Biochemist: The target is a DUF302 domain-containing protein, and the site is awkward chemically. Its helices and loops set lysines and glutamates beside proline, isoleucine and tyrosine, so a binder must pair charges and cover nonpolar surface at once. The starting point is an antibody Fv, with residues numbered sequentially along each chain.
Target sequence: MSYYFTKTIEANFEDAIEKVTQALKSEGFGVLTEIDVKETLKKKLDVDFKKYKILGACNPPYAYKALQAEDKIGTMLPCNVIVIEQEENKIEVAAVDPVASMQAIKNESLSPIAGEIQAKLRKVIDSL
Starting heavy and light chains: VH: EVQLVESGGGLVQPGGSLRLSCAASGFTFSYYIMHWVRQAPGKGLEWVAAISTRTGYTYYADSVKGRFTISADTSKNTAYLQMNSLRAEDTAVYYCSRQIAIVGLDVWGQGTLVTVSS VL: DIQMTQSPSSLSASVGDRVTITCRASQDIYDFLAWYQQKPGKAPKLLIYSADKLQSGVPSRFSGSRSGTDFTLTISSLQPEDFATYYCQQDYPGRLTFGQGTKVEIK
What does the starting interface look like?

Structural biologist: First, a caution: all the structures and rankings here are computed, and none has been measured. In the model, heavy Ile102 reaches target Tyr62, Lys65, Pro112, Ile113 and Glu116, while light Phe32 covers Pro61, Tyr62 and Lys65. Salt bridges join heavy Arg54 to target Glu70, light Lys53 to Glu116, and light Asp91 to Lys65.

Biochemist: Start with heavy Q99D, in CDR-H3. What does a negative charge do there?

Structural biologist: The mutant is a better predicted binder than the starting design and becomes the parent. Neither Gln99 nor Asp99 has a steady target contact, so any benefit is indirect. Nearby, heavy Tyr32 gains a hydrogen bond to target Glu108 and packs against Glu108 and Ser109. Some packing by heavy Arg54, Ile100 and Ala101 is lost. Perhaps the new charge shifts the loop, but the contacts don't prove it.

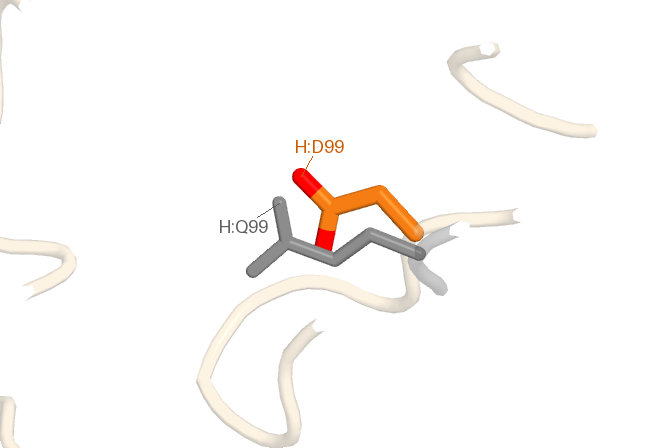
Close-up of the heavy Q99D mutation, old side chain gray and new one orange, with no target residue (blue) close enough to be drawn. Dashes in these pictures mark polar contacts in a single prediction; the discussion ignores those that don't recur across predictions.

Biochemist: Two positions along CDR-H3, heavy A101P swaps a small side chain for a ring.

Structural biologist: That mutation is computed to be favorable, and the mutant is the new parent. Ala101 only grazes target Lys65, Pro112 and Ile113; Pro101 packs against Ser109 and Ile113. Proline offers more nonpolar surface than alanine, which probably helps beside the isoleucine.

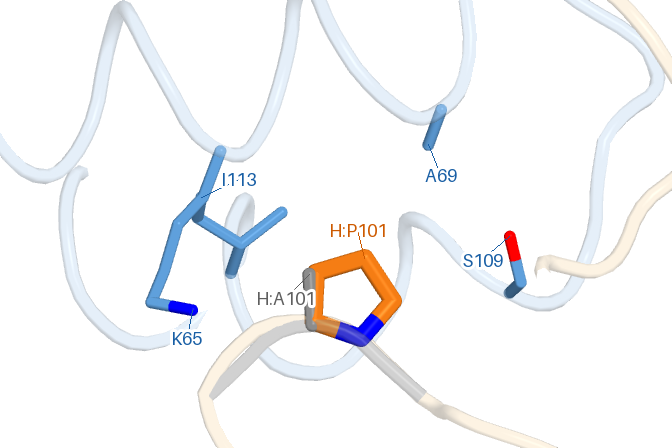
Close-up of the heavy A101P mutation, with target Lys65, Ala69, Ser109 and Ile113 drawn.

Biochemist: Now two light-chain mutations together: A51D in CDR-L2 and P93E in CDR-L3.

Structural biologist: The pair is inferior by the score, so the parent stays. Position 51 has no steady target contact before or after. Pro93 packs against target Pro61 and Tyr64, whereas Glu93 just brushes Tyr64. A charged side chain is likely a weak substitute for nonpolar packing there, though the pair can't assign the blame. New contacts, including a hydrogen bond from light Asp31 to Tyr62, don't rescue it.

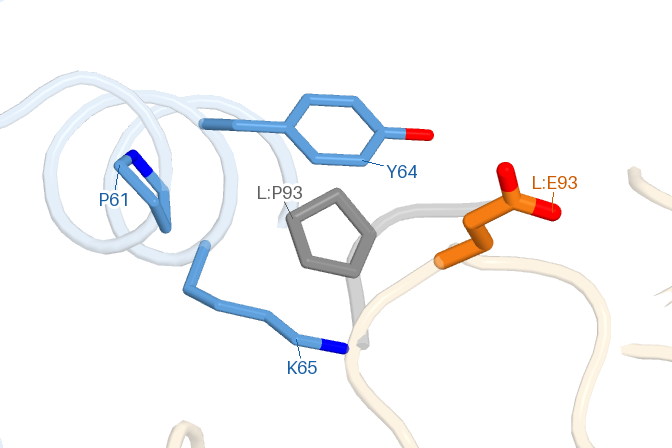
Close-up of the light P93E mutation, with target Pro61, Tyr64 and Lys65 drawn.

Biochemist: Next door in CDR-L3, light G94L adds a side chain where there was none.

Structural biologist: It is predicted to be tolerated, with the score essentially level, and the parent is kept. Gly94 hardly meets target Tyr64; Leu94 packs against Gln68. Light Tyr92 also gains packing on Tyr64. Against that, heavy Ser52 loses its hydrogen bond to the backbone of Gln68, and heavy Arg54 loses packing on Glu70. The gains and losses may simply cancel.

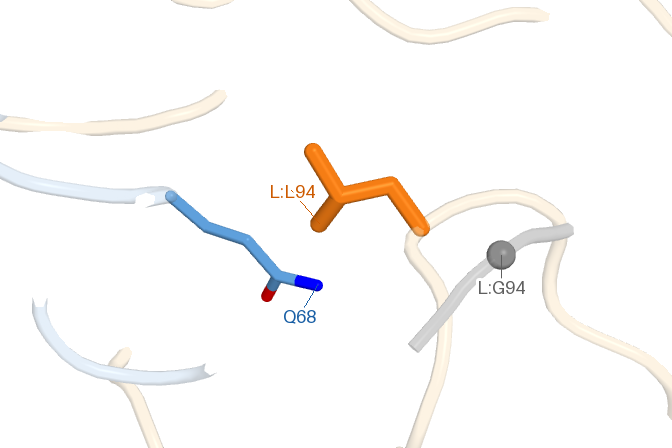
Close-up of the light G94L mutation, the old binder laid onto the new pose, with target Gln68 drawn.

Biochemist: Back to CDR-H3, with heavy P101L: still nonpolar, but flexible.

Structural biologist: Predicted affinity decreases sharply, and the mutant is dropped. Yet Leu101 packs against target Lys65, Ala69 and Ile113, giving up only Ser109, and heavy Thr55 gains a hydrogen bond to the backbone of Gln68. Contacts alone don't explain so large a fall. Losing proline's rigidity is one possible reason.

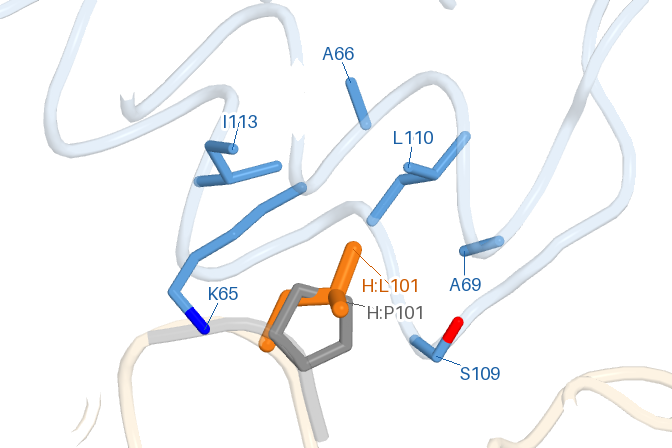
Close-up of the heavy P101L mutation, with target Lys65, Ala66, Ala69, Ser109, Leu110 and Ile113 drawn.

Biochemist: What about heavy Y57R in CDR-H2 combined with heavy I100F in CDR-H3?

Structural biologist: Together they make a poorer predicted binder, and the parent holds. Residue 57 has no steady target contact in either form. Ile100 packs against target Pro112; Phe100 keeps that and adds Ser109. Heavy Arg54 loses packing on Glu70. Phenylalanine may be too bulky here, but this mutant doesn't separate the two mutations.

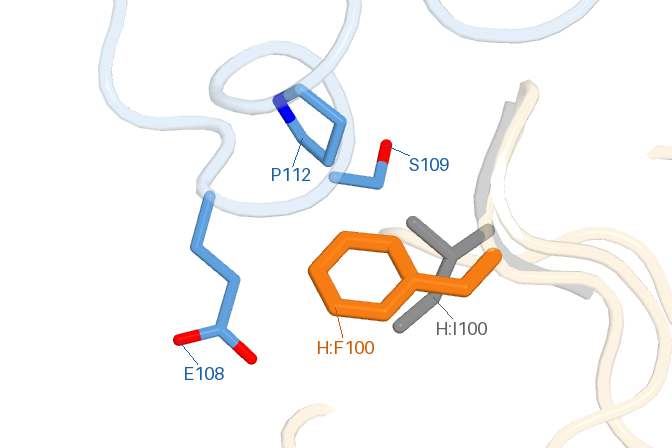
Close-up of the heavy I100F mutation, with target Glu108, Ser109 and Pro112 drawn.

Biochemist: Then go smaller at that position: heavy I100A, alongside light P93E.

Structural biologist: This combination is computed to be unfavorable, so nothing carries forward. Ala100 packs against target Ser109 but no longer against Pro112, and Glu93 again only skims Tyr64 where Pro93 packs on Pro61 and Tyr64. Both mutations trim nonpolar packing, a plausible shared cause, with neither share known.

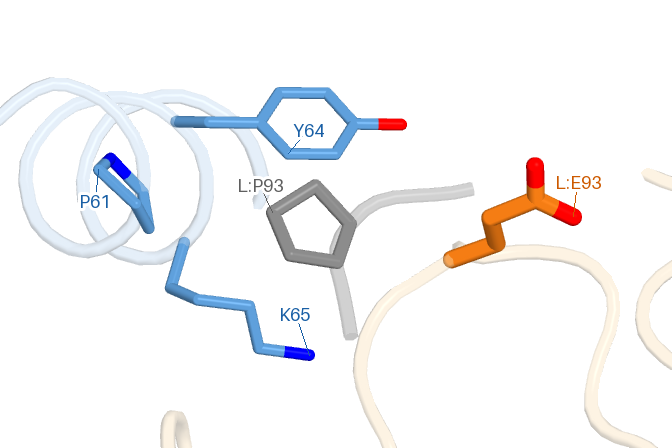
Close-up of the light P93E mutation, with target Pro61, Tyr64 and Lys65 drawn.

Biochemist: Now leucine twice in the heavy chain: Y32L in CDR-H1 and T55L in CDR-H2.

Structural biologist: The double mutant is far inferior by the score, and the parent remains. Tyr32 hydrogen-bonds to target Glu108 and packs against Glu108 and Ser109; Leu32 merely grazes Ser109. Leu55 does keep Asp71 and adds Gln68. Leucine cannot hydrogen-bond to the glutamate through its side chain, which probably hurts, but T55L may contribute too.

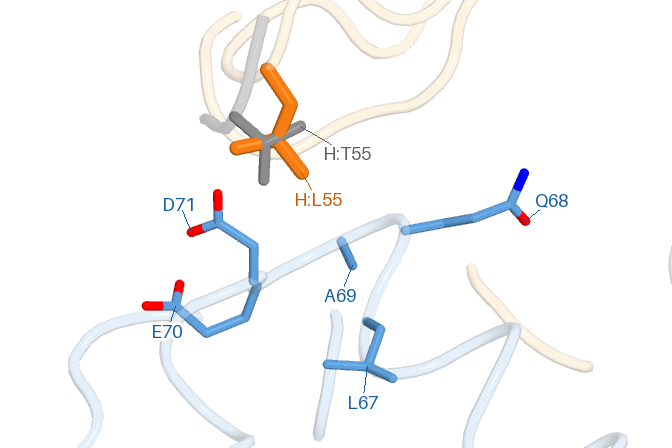
Close-up of the heavy T55L mutation, with target Leu67, Gln68, Ala69, Glu70 and Asp71 drawn.

Biochemist: Heavy I100Y comes alone. Does an aromatic ring with a hydroxyl suit CDR-H3 there?

Structural biologist: As a single mutation it is predicted to be damaging, and the parent is unchanged. Tyr100 keeps the packing on target Pro112 and adds Ser109, while heavy Ile102 gains Lys65. The contact list therefore doesn't account for the drop; the larger side chain may fit at some cost the list doesn't show.

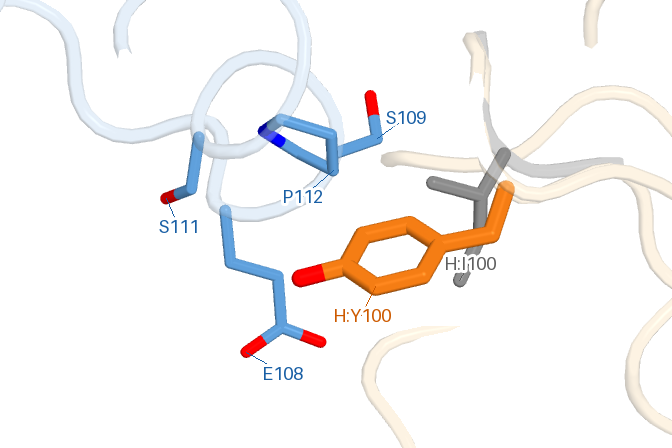
Close-up of the heavy I100Y mutation, with target Glu108, Ser109, Ser111 and Pro112 drawn.

Biochemist: And heavy P101Q, which brings a polar side chain to the proline position?

Structural biologist: Predicted affinity decreases, so Pro101 stays in the parent. Gln101 hydrogen-bonds to target Gln68 and to the backbone of Lys65, and packs against Lys65 and Ile113, but loses Ser109. Extra hydrogen bonds evidently don't pay for the change in the model. As with leucine, a flexible side chain replaces a rigid ring, which may be the cost.

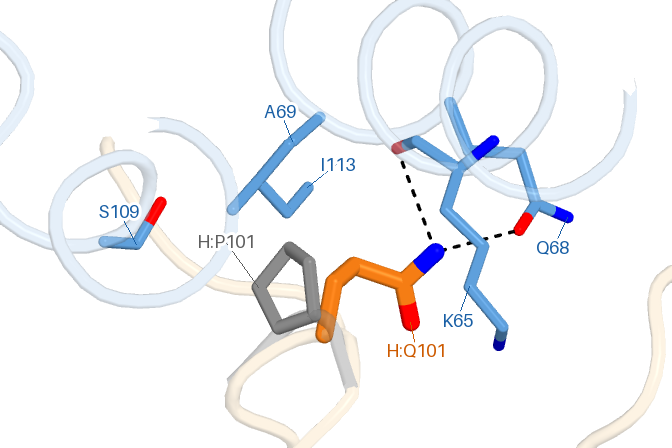
Close-up of the heavy P101Q mutation, with target Lys65, Gln68, Ala69, Ser109 and Ile113 drawn.

Biochemist: Heavy Y57R can now be judged by itself.

Structural biologist: Alone it leaves the score about where it was, and the parent is retained. Neither Tyr57 nor Arg57 makes a steady target contact, which fits a neutral result. It also suggests that I100F causes most of the earlier pair's loss, unless the two mutations interact.

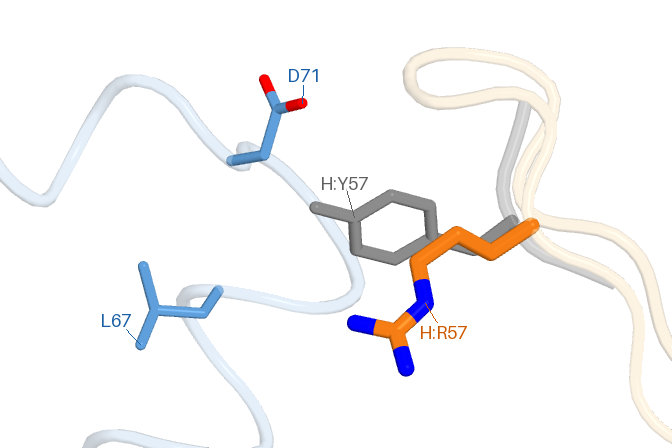
Close-up of the heavy Y57R mutation, with target Leu67 and Asp71 drawn.

Biochemist: Staying in CDR-H2, consider heavy R54H with heavy Y57F.

Structural biologist: No real change is predicted, and the parent stands. Arg54 packs against target Glu70 and forms a salt bridge with it; His54 keeps the packing and hydrogen-bonds to Asp71 instead. Phe57 lightly touches Tyr64 and Gln68. Heavy Tyr31 loses a hydrogen bond to the backbone of Lys106. The new polar contact may offset the lost salt bridge.

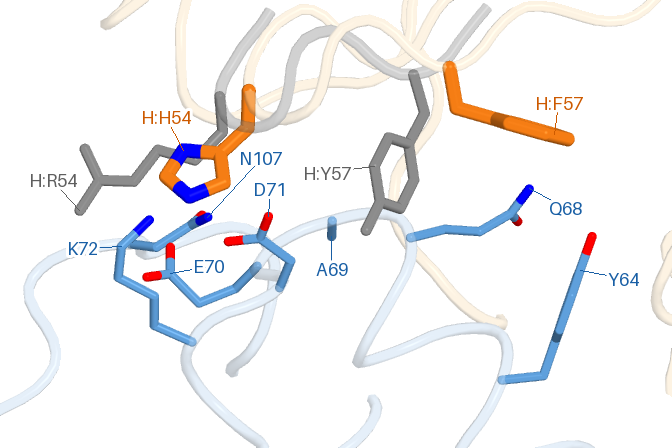
Close-up of the heavy R54H and Y57F mutations, with target Tyr64, Gln68, Ala69, Glu70, Asp71, Lys72 and Asn107 drawn.

Biochemist: Two subtle changes next: heavy I100L in CDR-H3 and light F32Y in CDR-L1.

Structural biologist: Subtle or not, the mutant is a much poorer predicted binder and is set aside. Leu100 packs against target Pro112 and Ser109. Light Tyr32 keeps Pro61 and Tyr62 and hydrogen-bonds to the backbone of Tyr62, but loses the packing on Lys65 that Phe32 has. An added hydroxyl may sit poorly in a nonpolar contact, yet the contacts don't explain the size of the drop or divide it.

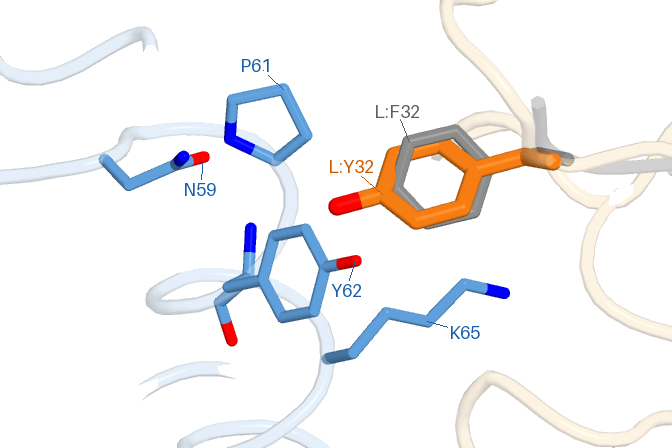
Close-up of the light F32Y mutation, with target Asn59, Pro61, Tyr62 and Lys65 drawn.

Biochemist: Heavy I33V, in CDR-H1, trims a single carbon.

Structural biologist: It is predicted to be tolerated, neither gaining nor losing noticeably, so the parent keeps Ile33. Ile33 packs against target Gln68, and Val33 makes only slight contact. Since both are nonpolar and similar in size, a small effect is unsurprising.

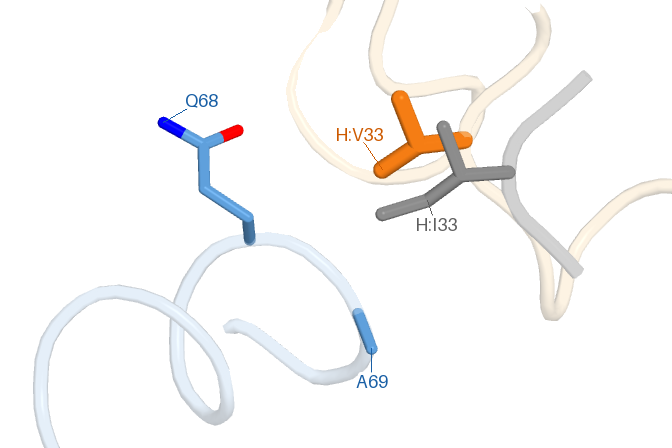
Close-up of the heavy I33V mutation, with target Gln68 and Ala69 drawn.

Biochemist: Then heavy Y32L in CDR-H1 with light D91R in CDR-L3, a charge reversal.

Structural biologist: The pair is predicted to be severely damaging, and the parent survives. Leu32 has no steady target contact, so the hydrogen bond to Glu108 goes. Arg91 keeps the backbone hydrogen bond to target Lys65 but puts one positive charge near another. Repulsion and the lost tyrosine contacts could both contribute; their shares are unknown.

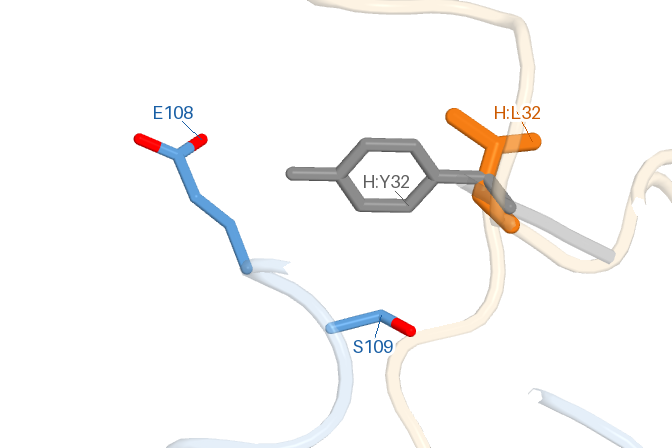
Close-up of the heavy Y32L mutation, with target Glu108 and Ser109 drawn.

Biochemist: Light G94L returns, this time with heavy T53H in CDR-H2.

Structural biologist: The combination is superior by the score and becomes the parent. Residue 53 has no steady target contact in either form. Leu94 packs against target Gln68, and light Tyr92 gains packing on Tyr64 and a backbone hydrogen bond to Lys65. Light Pro93 loses its packing on Pro61 and Tyr64, and heavy Pro101 loses Ile113. G94L alone is neutral, and T53H is never isolated, so the gain belongs to the pair and its cause stays open.

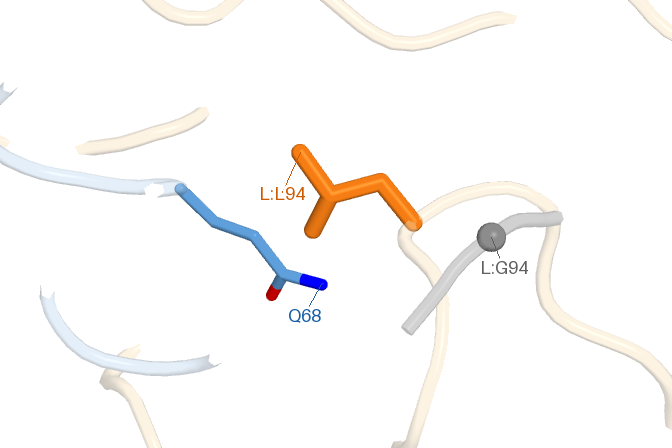
Close-up of the light G94L mutation, the old binder laid onto the new pose, with target Gln68 drawn.

Biochemist: On that parent, try heavy Y31T in CDR-H1 with light D91P in CDR-L3.

Structural biologist: Together they are computed to be unfavorable, and the parent is kept. Thr31 retains packing on target Asn107 and a backbone hydrogen bond to Ser109, but loses the hydrogen bond to the backbone of Lys106 and packing on Lys106 and Glu108. Pro91 keeps the backbone hydrogen bond to Lys65 without the salt bridge. Losing a large aromatic side chain and a charge pair plausibly costs affinity in the model, in unknown proportions.

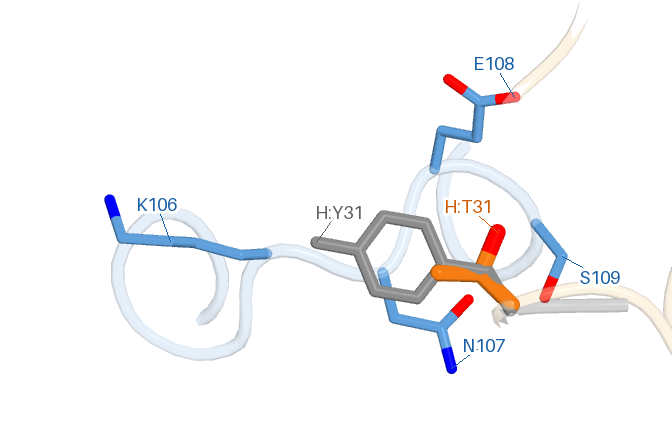
Close-up of the heavy Y31T mutation, with target Lys106, Asn107, Glu108 and Ser109 drawn.

Biochemist: With all the mutants compared, which design stands as the overall best?

Structural biologist: The one carrying heavy Q99D, A101P and T53H with light G94L. It is a far better predicted binder than the starting design.
Final heavy and light chains: VH: EVQLVESGGGLVQPGGSLRLSCAASGFTFSYYIMHWVRQAPGKGLEWVAAISHRTGYTYYADSVKGRFTISADTSKNTAYLQMNSLRAEDTAVYYCSRDIPIVGLDVWGQGTLVTVSS VL: DIQMTQSPSSLSASVGDRVTITCRASQDIYDFLAWYQQKPGKAPKLLIYSADKLQSGVPSRFSGSRSGTDFTLTISSLQPEDFATYYCQQDYPLRLTFGQGTKVEIK

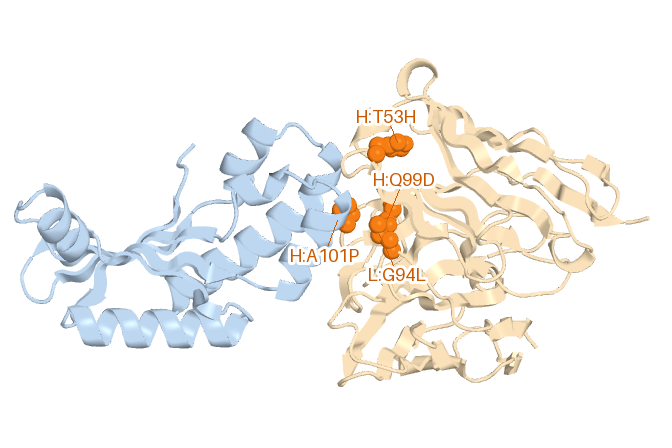
The whole final complex, target pale blue and binder pale orange, with the side chains that differ from the start as orange spheres.

Biochemist: So what does this target want from a binder?

Structural biologist: The predictions favor heavy Tyr32, an aromatic side chain that can hydrogen-bond to target Glu108; both mutants with leucine there fall far, though each has a second mutation. Heavy Tyr31 appears useful beside Lys106 to Ser109, again judged only from a pair. In CDR-H3, proline at 101 outranks alanine, leucine and glutamine, and isoleucine at 100 is the safest choice: tyrosine alone is worse, and phenylalanine, alanine and leucine do poorly in pairs. Heavy Ile102, never varied, fills the nonpolar center around Tyr62, Pro112 and Ile113.

On the light chain, the models favor a negative charge at 91 facing Lys65, and phenylalanine at 32, though both rest on paired mutations. Leucine at 94 helps only alongside heavy His53. Glutamate at 93 is best avoided, with the caveat that it too is tested only in pairs, and before Leu94 arrives. Heavy 57 and 33 tolerate the changes tried, and histidine at heavy 54 looks acceptable together with Phe57. The broader lesson is that more contacts don't guarantee a better prediction: the leucine and glutamine mutants at heavy 101 gain some and still lose.